# Side-chain replacements in a minibinder for ribosomal protein L29

The target is 50S ribosomal protein L29 from a Micrarchaeota archaeon.

Target sequence: MAVIKKNELKEMSAKAAQAKIADLEKAILELHGEGKREKVKPLRRTIAKLKTHIGQVMASTGEKPKV

Starting binder sequence: DDLDEDEKLIEEFLRLSTKEVKNKKASKEERIKAIIKIYEEISEKLRKRARETVKRLAKRSPKEAKLARIMYGILAELLRILFEFHIGVIENS

Predicted structure:
Amino acid sequence: MAVIKKNELKEMSAKAAQAKIADLEKAILELHGEGKREKVKPLRRTIAKLKTHIGQVMASTGEKPKV
Amino acid sequence: DDLDEDEKLIEEFLRLSTKEVKNKKASKEERIKAIIKIYEEISEKLRKRARETVKRLAKRSPKEAKLARIMYGILAELLRILFEFHIGVIENS
Repeated sequence: MAVIKKNELKEMSAKAAQAKIADLEKAILELHGEGKREKVKPLRRTIAKLKTHIGQVMASTGEKPKV
Repeated sequence: DDLDEDEKLIEEFLRLSTKEVKNKKASKEERIKAIIKIYEEISEKLRKRARETVKRLAKRSPKEAKLARIMYGILAELLRILFEFHIGVIENS
């Protein structure tokens, strides 16, 4: 049976999360077109923070800096 | 404000879940159980806020209530995505 390295599986988890977030960003653009910018702007800011968070978690868990 | 409180819930989830992902004192199983509990608690708080906010906005405007339902749906999906992300990181550590 194929054995997938754990680092590859962790990276797939991050890619899956970011892809799902990108799909939600498309849905949010449709809300923006409905003239509800005051609700969309804070949500887009929150999403940007979440994307950064995903990257930070991957960087910290994928490394062994303290051997 | 409503959005500030919703964002605080999401940020609380991120902080607590990252703490568990990095919790070297605990096994994978213990960390996963802790994140499941955090997710359930924050999800319940978010659902409660969604119901209260939609009910309040419905008194002002059905259009605003509909938008709030959509916004809370998006927030709930973001929370679920982040939950699955953190679980996946632990499972594959």

All complexes described here are computed models, and the binding outcomes drawn from them are predictions, not measurements.

## 1. Binder positions 14 and 93

With L14→H + S93→T, predicted binding is reduced relative to the starting design. Binder L14, in helix 1, originally lies against target L50 and H53, while the binder's terminal S93 forms a backbone hydrogen bond with target K6. The mutant cannot be placed reliably on the target, so its contacts are unknown. Polar histidine may suit the leucine's site poorly, but the two replacements cannot be judged separately here. Neither is kept.

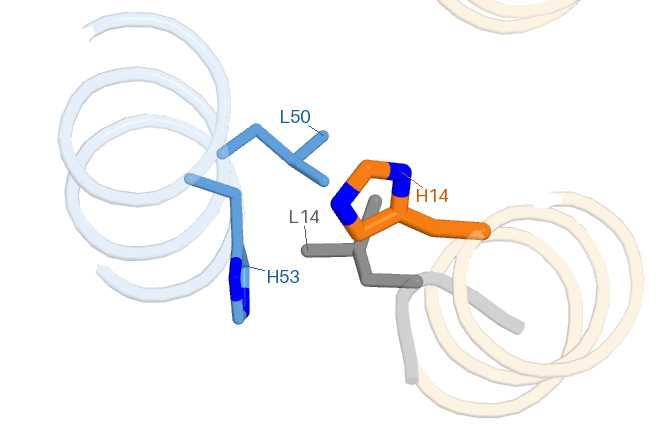
Binder L14→H beside target L50 and H53, with the old side chain in gray, the new one in orange and target residues in blue. Each close-up shows one of several predicted models, with close polar atoms joined by dashes; some don't hold up in repeat predictions, and the text doesn't count them.

## 2. Binder positions 14, 82 and 86

L14→H + L82→K + H86→Y greatly reduces predicted binding. In the starting binder's helix 3, L82 rests against target L50 and I54, and H86 touches and hydrogen-bonds to target H53. Again the model finds no dependable arrangement. Burying a charged lysine among aliphatic side chains is a plausible penalty, although the other replacements may also disturb the surroundings of target H53. The starting design stays.

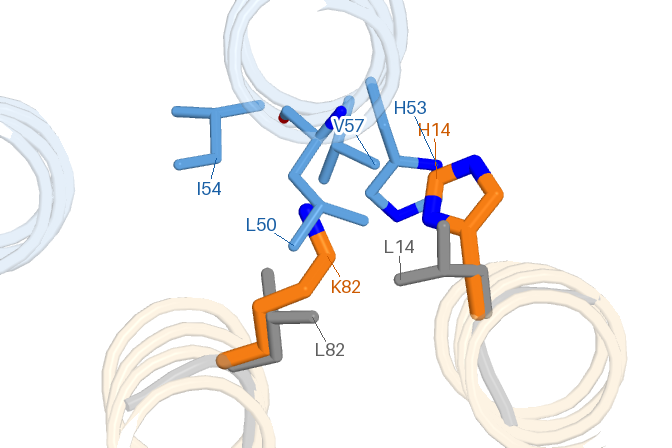
Binder L82→K and L14→H, overlaid on the earlier design's pose, with target L50, H53, I54 and V57.

## 3. Binder positions 3, 21 and 22

The mutant L3→K + V21→T + K22→R leaves predicted binding essentially unchanged. Binder K3 meets target P42 as the leucine does, probably through its hydrocarbon stem. Binder T21 gives up a faint contact with target T61, and binder R22 turns a marginal contact with target S60 into a hydrogen bond. Elsewhere, binder L14 and M71 lose contact with target L50 and K39, respectively. These shifts may be minor or may cancel, and the mutant is set aside.

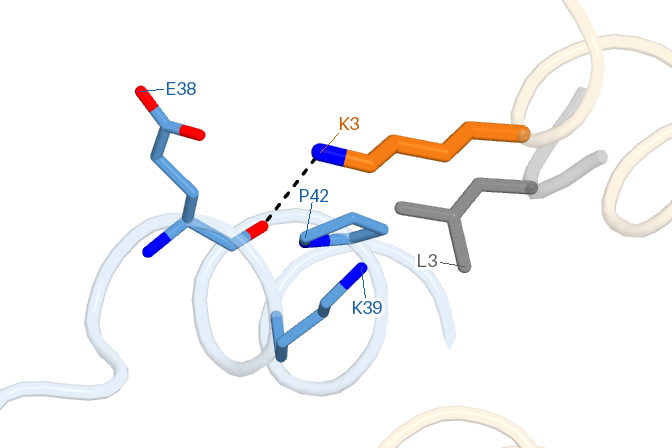
Binder L3→K with target E38, K39 and P42.

## 4. Binder positions 84, 85 and 92

For E84→Y + F85→Y + N92→H, predicted binding is reduced. Beforehand, binder E84 forms a salt bridge with target K20, binder N92 lies against target L9 and K10, and binder F85 nestles among target S13, A14, A17, I54, V57 and M58. The mutant's placement is uncertain. A tyrosine hydroxyl could be hard to accommodate in the largely nonpolar phenylalanine site, but the other replacements may share the blame. All are discarded.

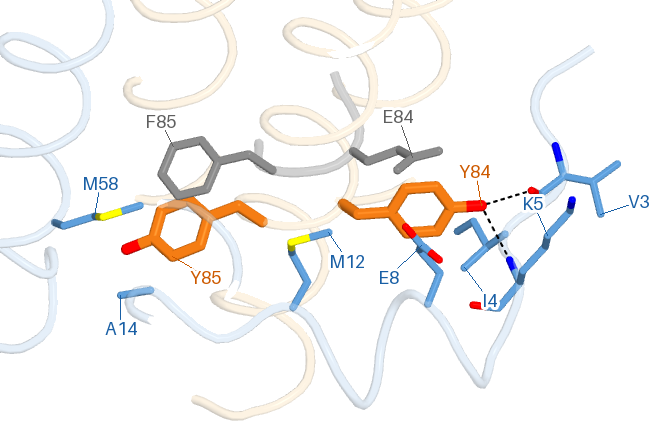
Binder F85→Y and E84→Y with target V3, I4, K5, E8, M12, A14 and M58.

## 5. Binder positions 11, 70 and 78

E11→D + I70→R + L78→I improves predicted binding. The shorter acid at binder position 11 preserves the salt bridge with target K49. Binder R70 retains the contact with target L31 and adds a salt bridge to target E34, as arginine's nonpolar stem and charged tip allow. At binder position 78, contact shifts from target L24, I47 and L50 to T46 and I47.

The added ion pair is an attractive explanation, though it is not tested alone. This mutant becomes the best design so far.

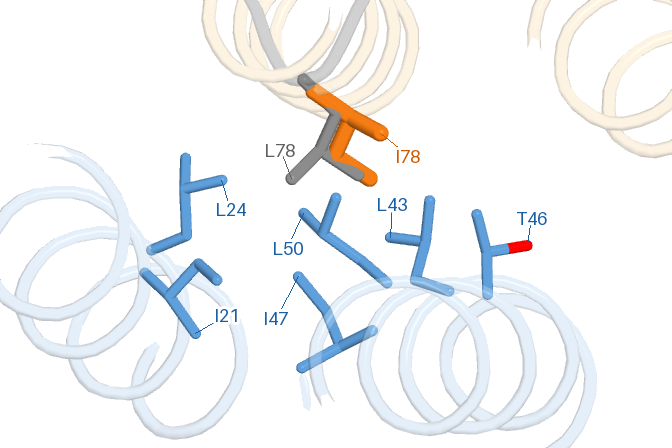
Binder L78→I among target I21, L24, L43, T46, I47 and L50.

## 6. Binder positions 78 and 81

When I78→M + I81→V is added, predicted binding is improved. Binder M78 keeps the contacts with target T46 and I47 and also reaches L43 and L50. The smaller binder V81 stays against target A17 and K20 but lets go of L24, and binder T18 loses contact with target H53. Flexible, unbranched methionine may follow this nonpolar surface better than isoleucine, although the valine could contribute too. Both replacements are carried forward.

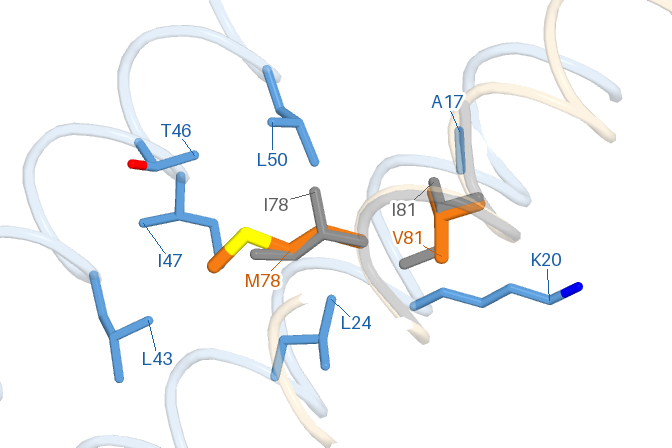
Binder I78→M and I81→V with target A17, K20, L24, L43, T46, I47 and L50.

## 7. Binder position 93

With S93→T alone, predicted binding is effectively unchanged from the best design so far. The binder's terminal serine now only grazes target K6 and K10, and threonine grazes just K10. This tolerance suggests that L14→H is the damaging replacement in the first mutant, although the surrounding design differs. Serine is retained.

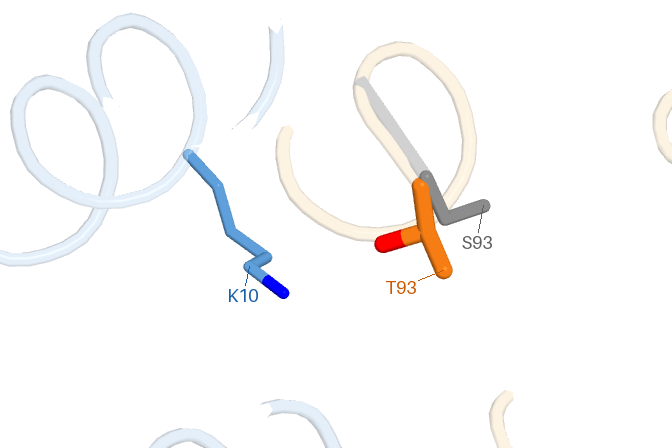
Binder S93→T near target K10.

## 8. Binder position 64

E64→S leaves predicted binding about the same. Binder E64, in helix 3, makes only a glancing contact with target K36, and serine has no lasting partner. Despite their opposite charges, the glutamate and lysine apparently contribute little as a pair. The replacement is not adopted.

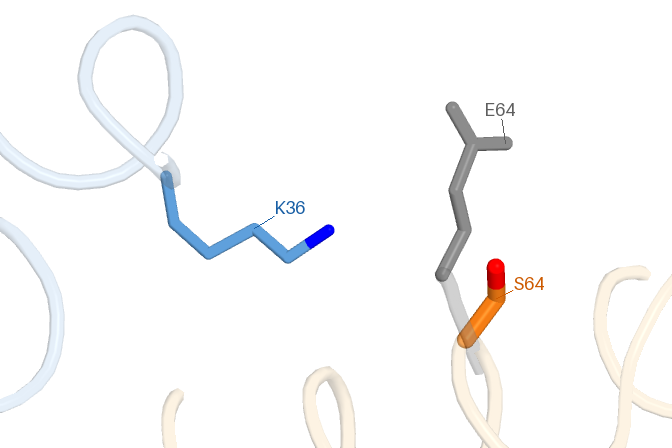
Binder E64→S near target K36.

## 9. Binder position 81

After the single replacement V81→S, predicted binding is reduced. Valine touches target A17 and K20, whereas serine reaches only K20. The smaller, polar side chain probably leaves a nonpolar patch poorly covered. Contacts gained elsewhere, including a backbone hydrogen bond between binder S93 and target K6, do not make up the difference, and valine stays.

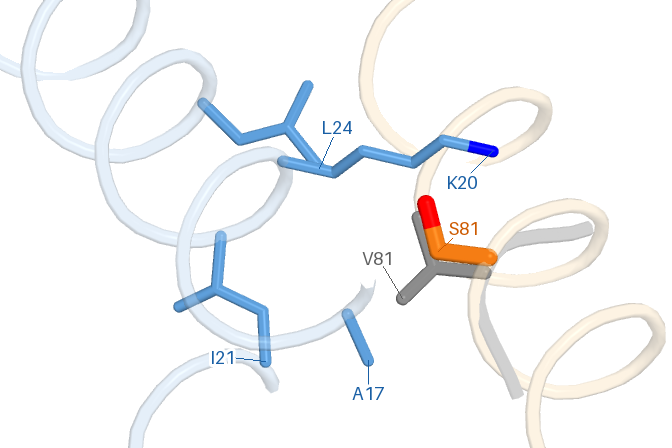
Binder V81→S with target A17, K20, I21 and L24.

## 10. Binder positions 21, 92 and 93

The combination V21→F + N92→Q + S93→W reduces predicted binding. Binder F21 settles against target V57, where valine only brushes target T61. Binder Q92 adds target K6 to the existing contacts with L9 and K10. Binder W93 merely skims target T61, in place of serine's faint contacts with target K6 and K10. The contacts do not explain the loss, and these larger side chains are dropped.

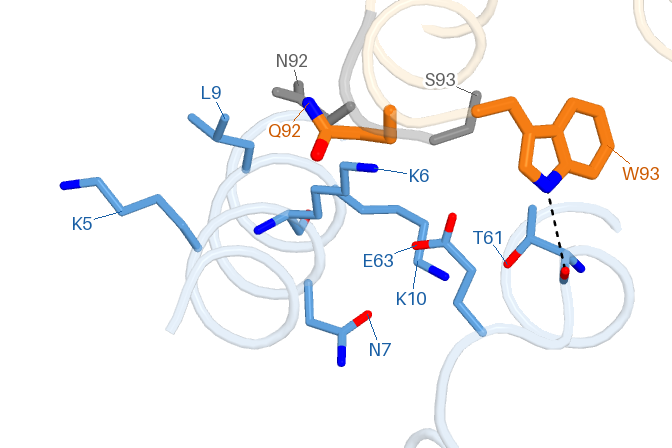
Binder N92→Q and S93→W with target K5, K6, N7, L9, K10, T61 and E63.

## 11. Binder positions 64 and 67

With E64→H + L67→Y, predicted binding is essentially unchanged. Binder H64 is as peripheral to target K36 as the glutamate. Binder Y67 keeps leucine's contacts with target L31 and K36, reaches target K39 and hydrogen-bonds to the backbone of K36. Such a bond may simply replace one to water, which would account for the lack of benefit. Neither replacement is kept.

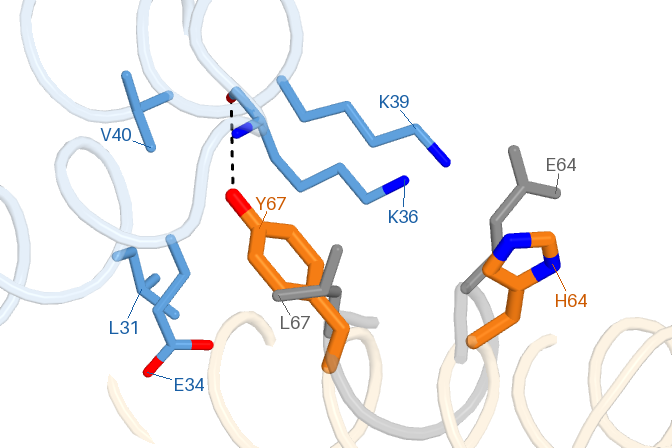
Binder L67→Y and E64→H with target L31, E34, K36, K39 and V40.

## 12. Binder positions 11 and 74

In the mutant D11→K + I74→L, predicted binding is reduced. Binder K11 still touches target K49, but like charges now replace a salt bridge, and binder E7 loses its own bridge to that lysine. Binder I74 contacts target A27, I28, L31 and L43, of which leucine retains only A27 and L31. Charge repulsion, a poorer fit from the altered branching, or both could be responsible. The best design so far stands.

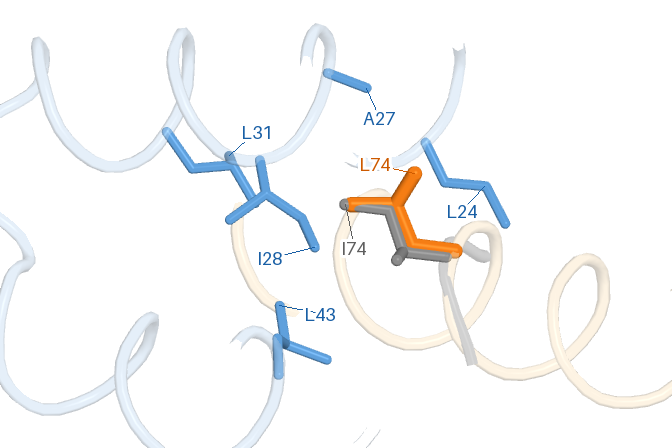
Binder I74→L with target L24, A27, I28, L31 and L43.

## 13. Binder position 84

E84→Q leaves predicted binding practically unchanged. The salt bridge from binder E84 to target K20 becomes a hydrogen bond from a neutral amide of similar length. A polar partner therefore seems to serve this lysine about as well as a charged one. Glutamate remains in place.

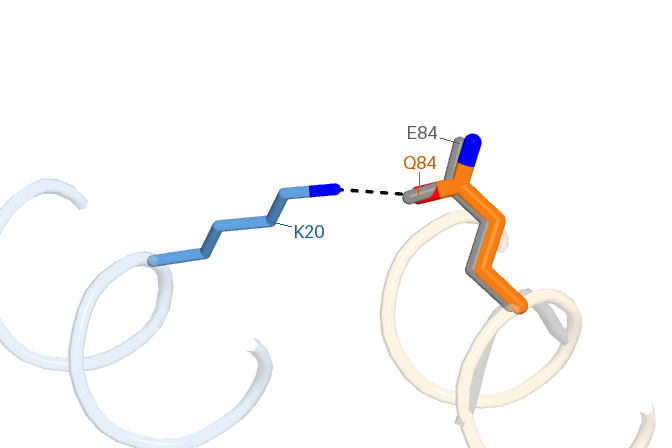
Binder E84→Q beside target K20.

## 14. Binder position 7

With E7→I, predicted binding is improved. Binder E7, in helix 1, forms salt bridges with target R45 and K49, whereas isoleucine leans against target P42. The effects spread: binder D4 loses a salt bridge to target R45, binder R70 gains one to target E30 while leaving L31, and binder T18 regains contact with target H53.

Exposed ion pairs compete with water, so covering the proline ring may be worth more here, although the wider adjustments could also supply the gain. This mutant is now the best design so far.

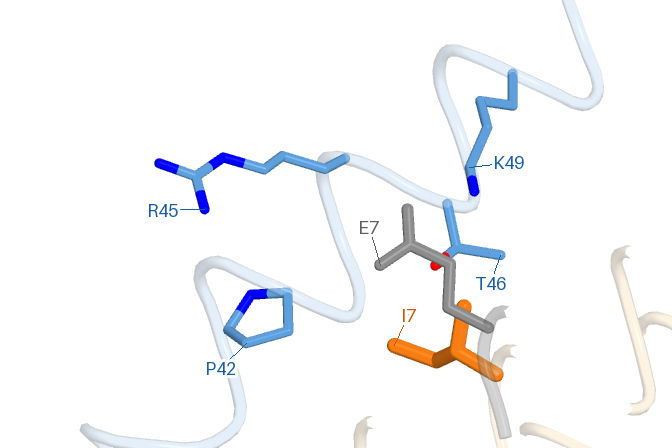
Binder E7→I with target P42, R45, T46 and K49.

## 15. Binder position 4

D4→E gives nearly unchanged predicted binding. Binder D4 by now has no persistent contact with the target, and the longer glutamate only just reaches target P42. Extending the acid creates no salt bridge, and aspartate is retained.

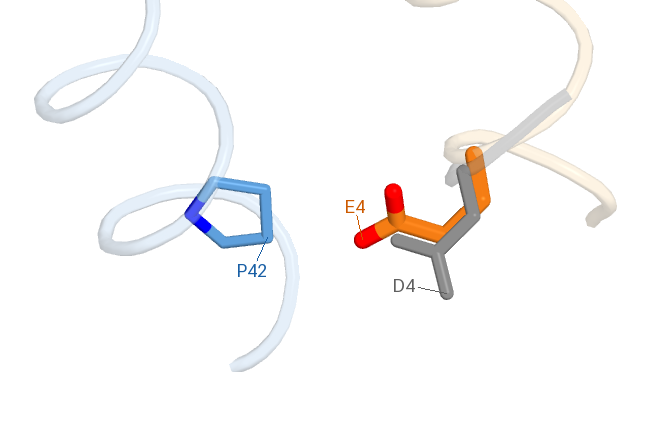
Binder D4→E near target P42.

## 16. Binder position 17

After S17→A, predicted binding is essentially unchanged. Neither side chain at this helix 1 position engages the target consistently. Binder T18 and H86 lose some close contact with target H53, at no evident cost. The replacement is not carried forward.

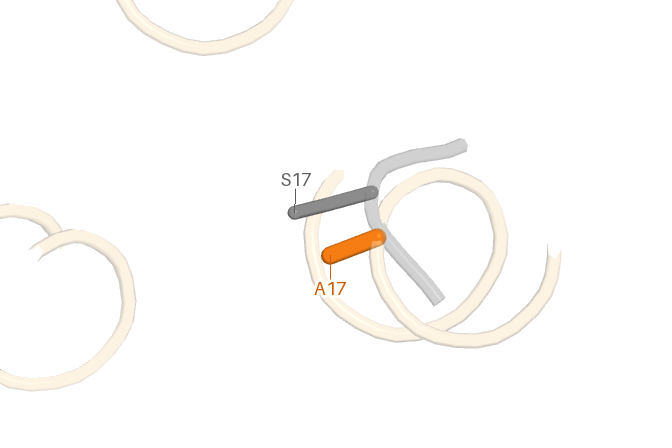
Binder S17→A, with no target residue near enough to be drawn.

## The final design and what the target favors

The best design overall is mutant 14, which differs from the start by E7→I + E11→D + I70→R + L78→M + I81→V. Its predicted binding is greatly improved over the starting design, and its interface is modelled with confidence.

Final binder sequence: DDLDEDIKLIDEFLRLSTKEVKNKKASKEERIKAIIKIYEEISEKLRKRARETVKRLAKRSPKEAKLARRMYGILAEMLRVLFEFHIGVIENS

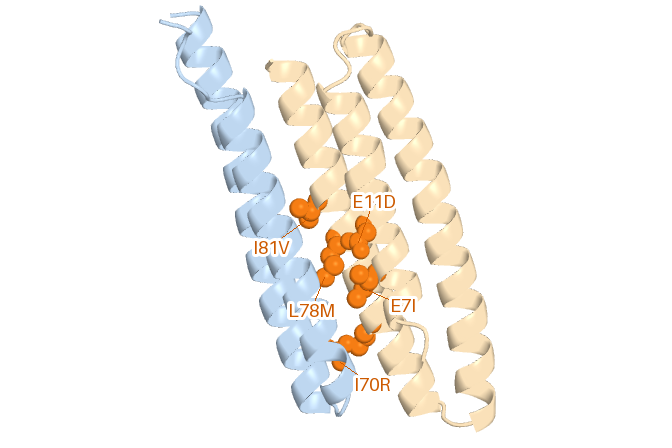
The whole final complex, with the target in pale blue, the binder in pale orange and side chains that differ from the start as orange spheres.

The predictions favor a nonpolar face along binder helix 3. Binder I74 meets target A27 and I28, binder M78 spans target T46, I47 and L50, and binder V81 covers target A17. Farther along, binder L82 rests on target L50, and the ring of binder F85 occupies the site around target A14, I54, V57 and M58. Helix 1 extends this surface, with binder L14 against target H53 and binder I7 against target P42, where isoleucine is preferred to a salt-bridging glutamate.

Around this core, the favored designs place an acid at binder position 11 opposite target K49 and an arginine at position 70 near target E30 and E34, and they keep the hydrogen bond from binder H86 to target H53. None of these is tested in isolation. Binder positions 4, 17, 64, 84 and 93 tolerate the modest single replacements tried.

The clearest thing to avoid is a small polar residue at binder position 81. Combined replacements also argue, less directly, against lysine at binder position 11 or 82, histidine at 14, leucine at 74, tyrosine at 85 or 86, and added bulk at 21 and the C terminus. Overall, the predictions favor well-fitted nonpolar side chains bordered by compatible polar groups, and extra contacts at the rim do not reliably help.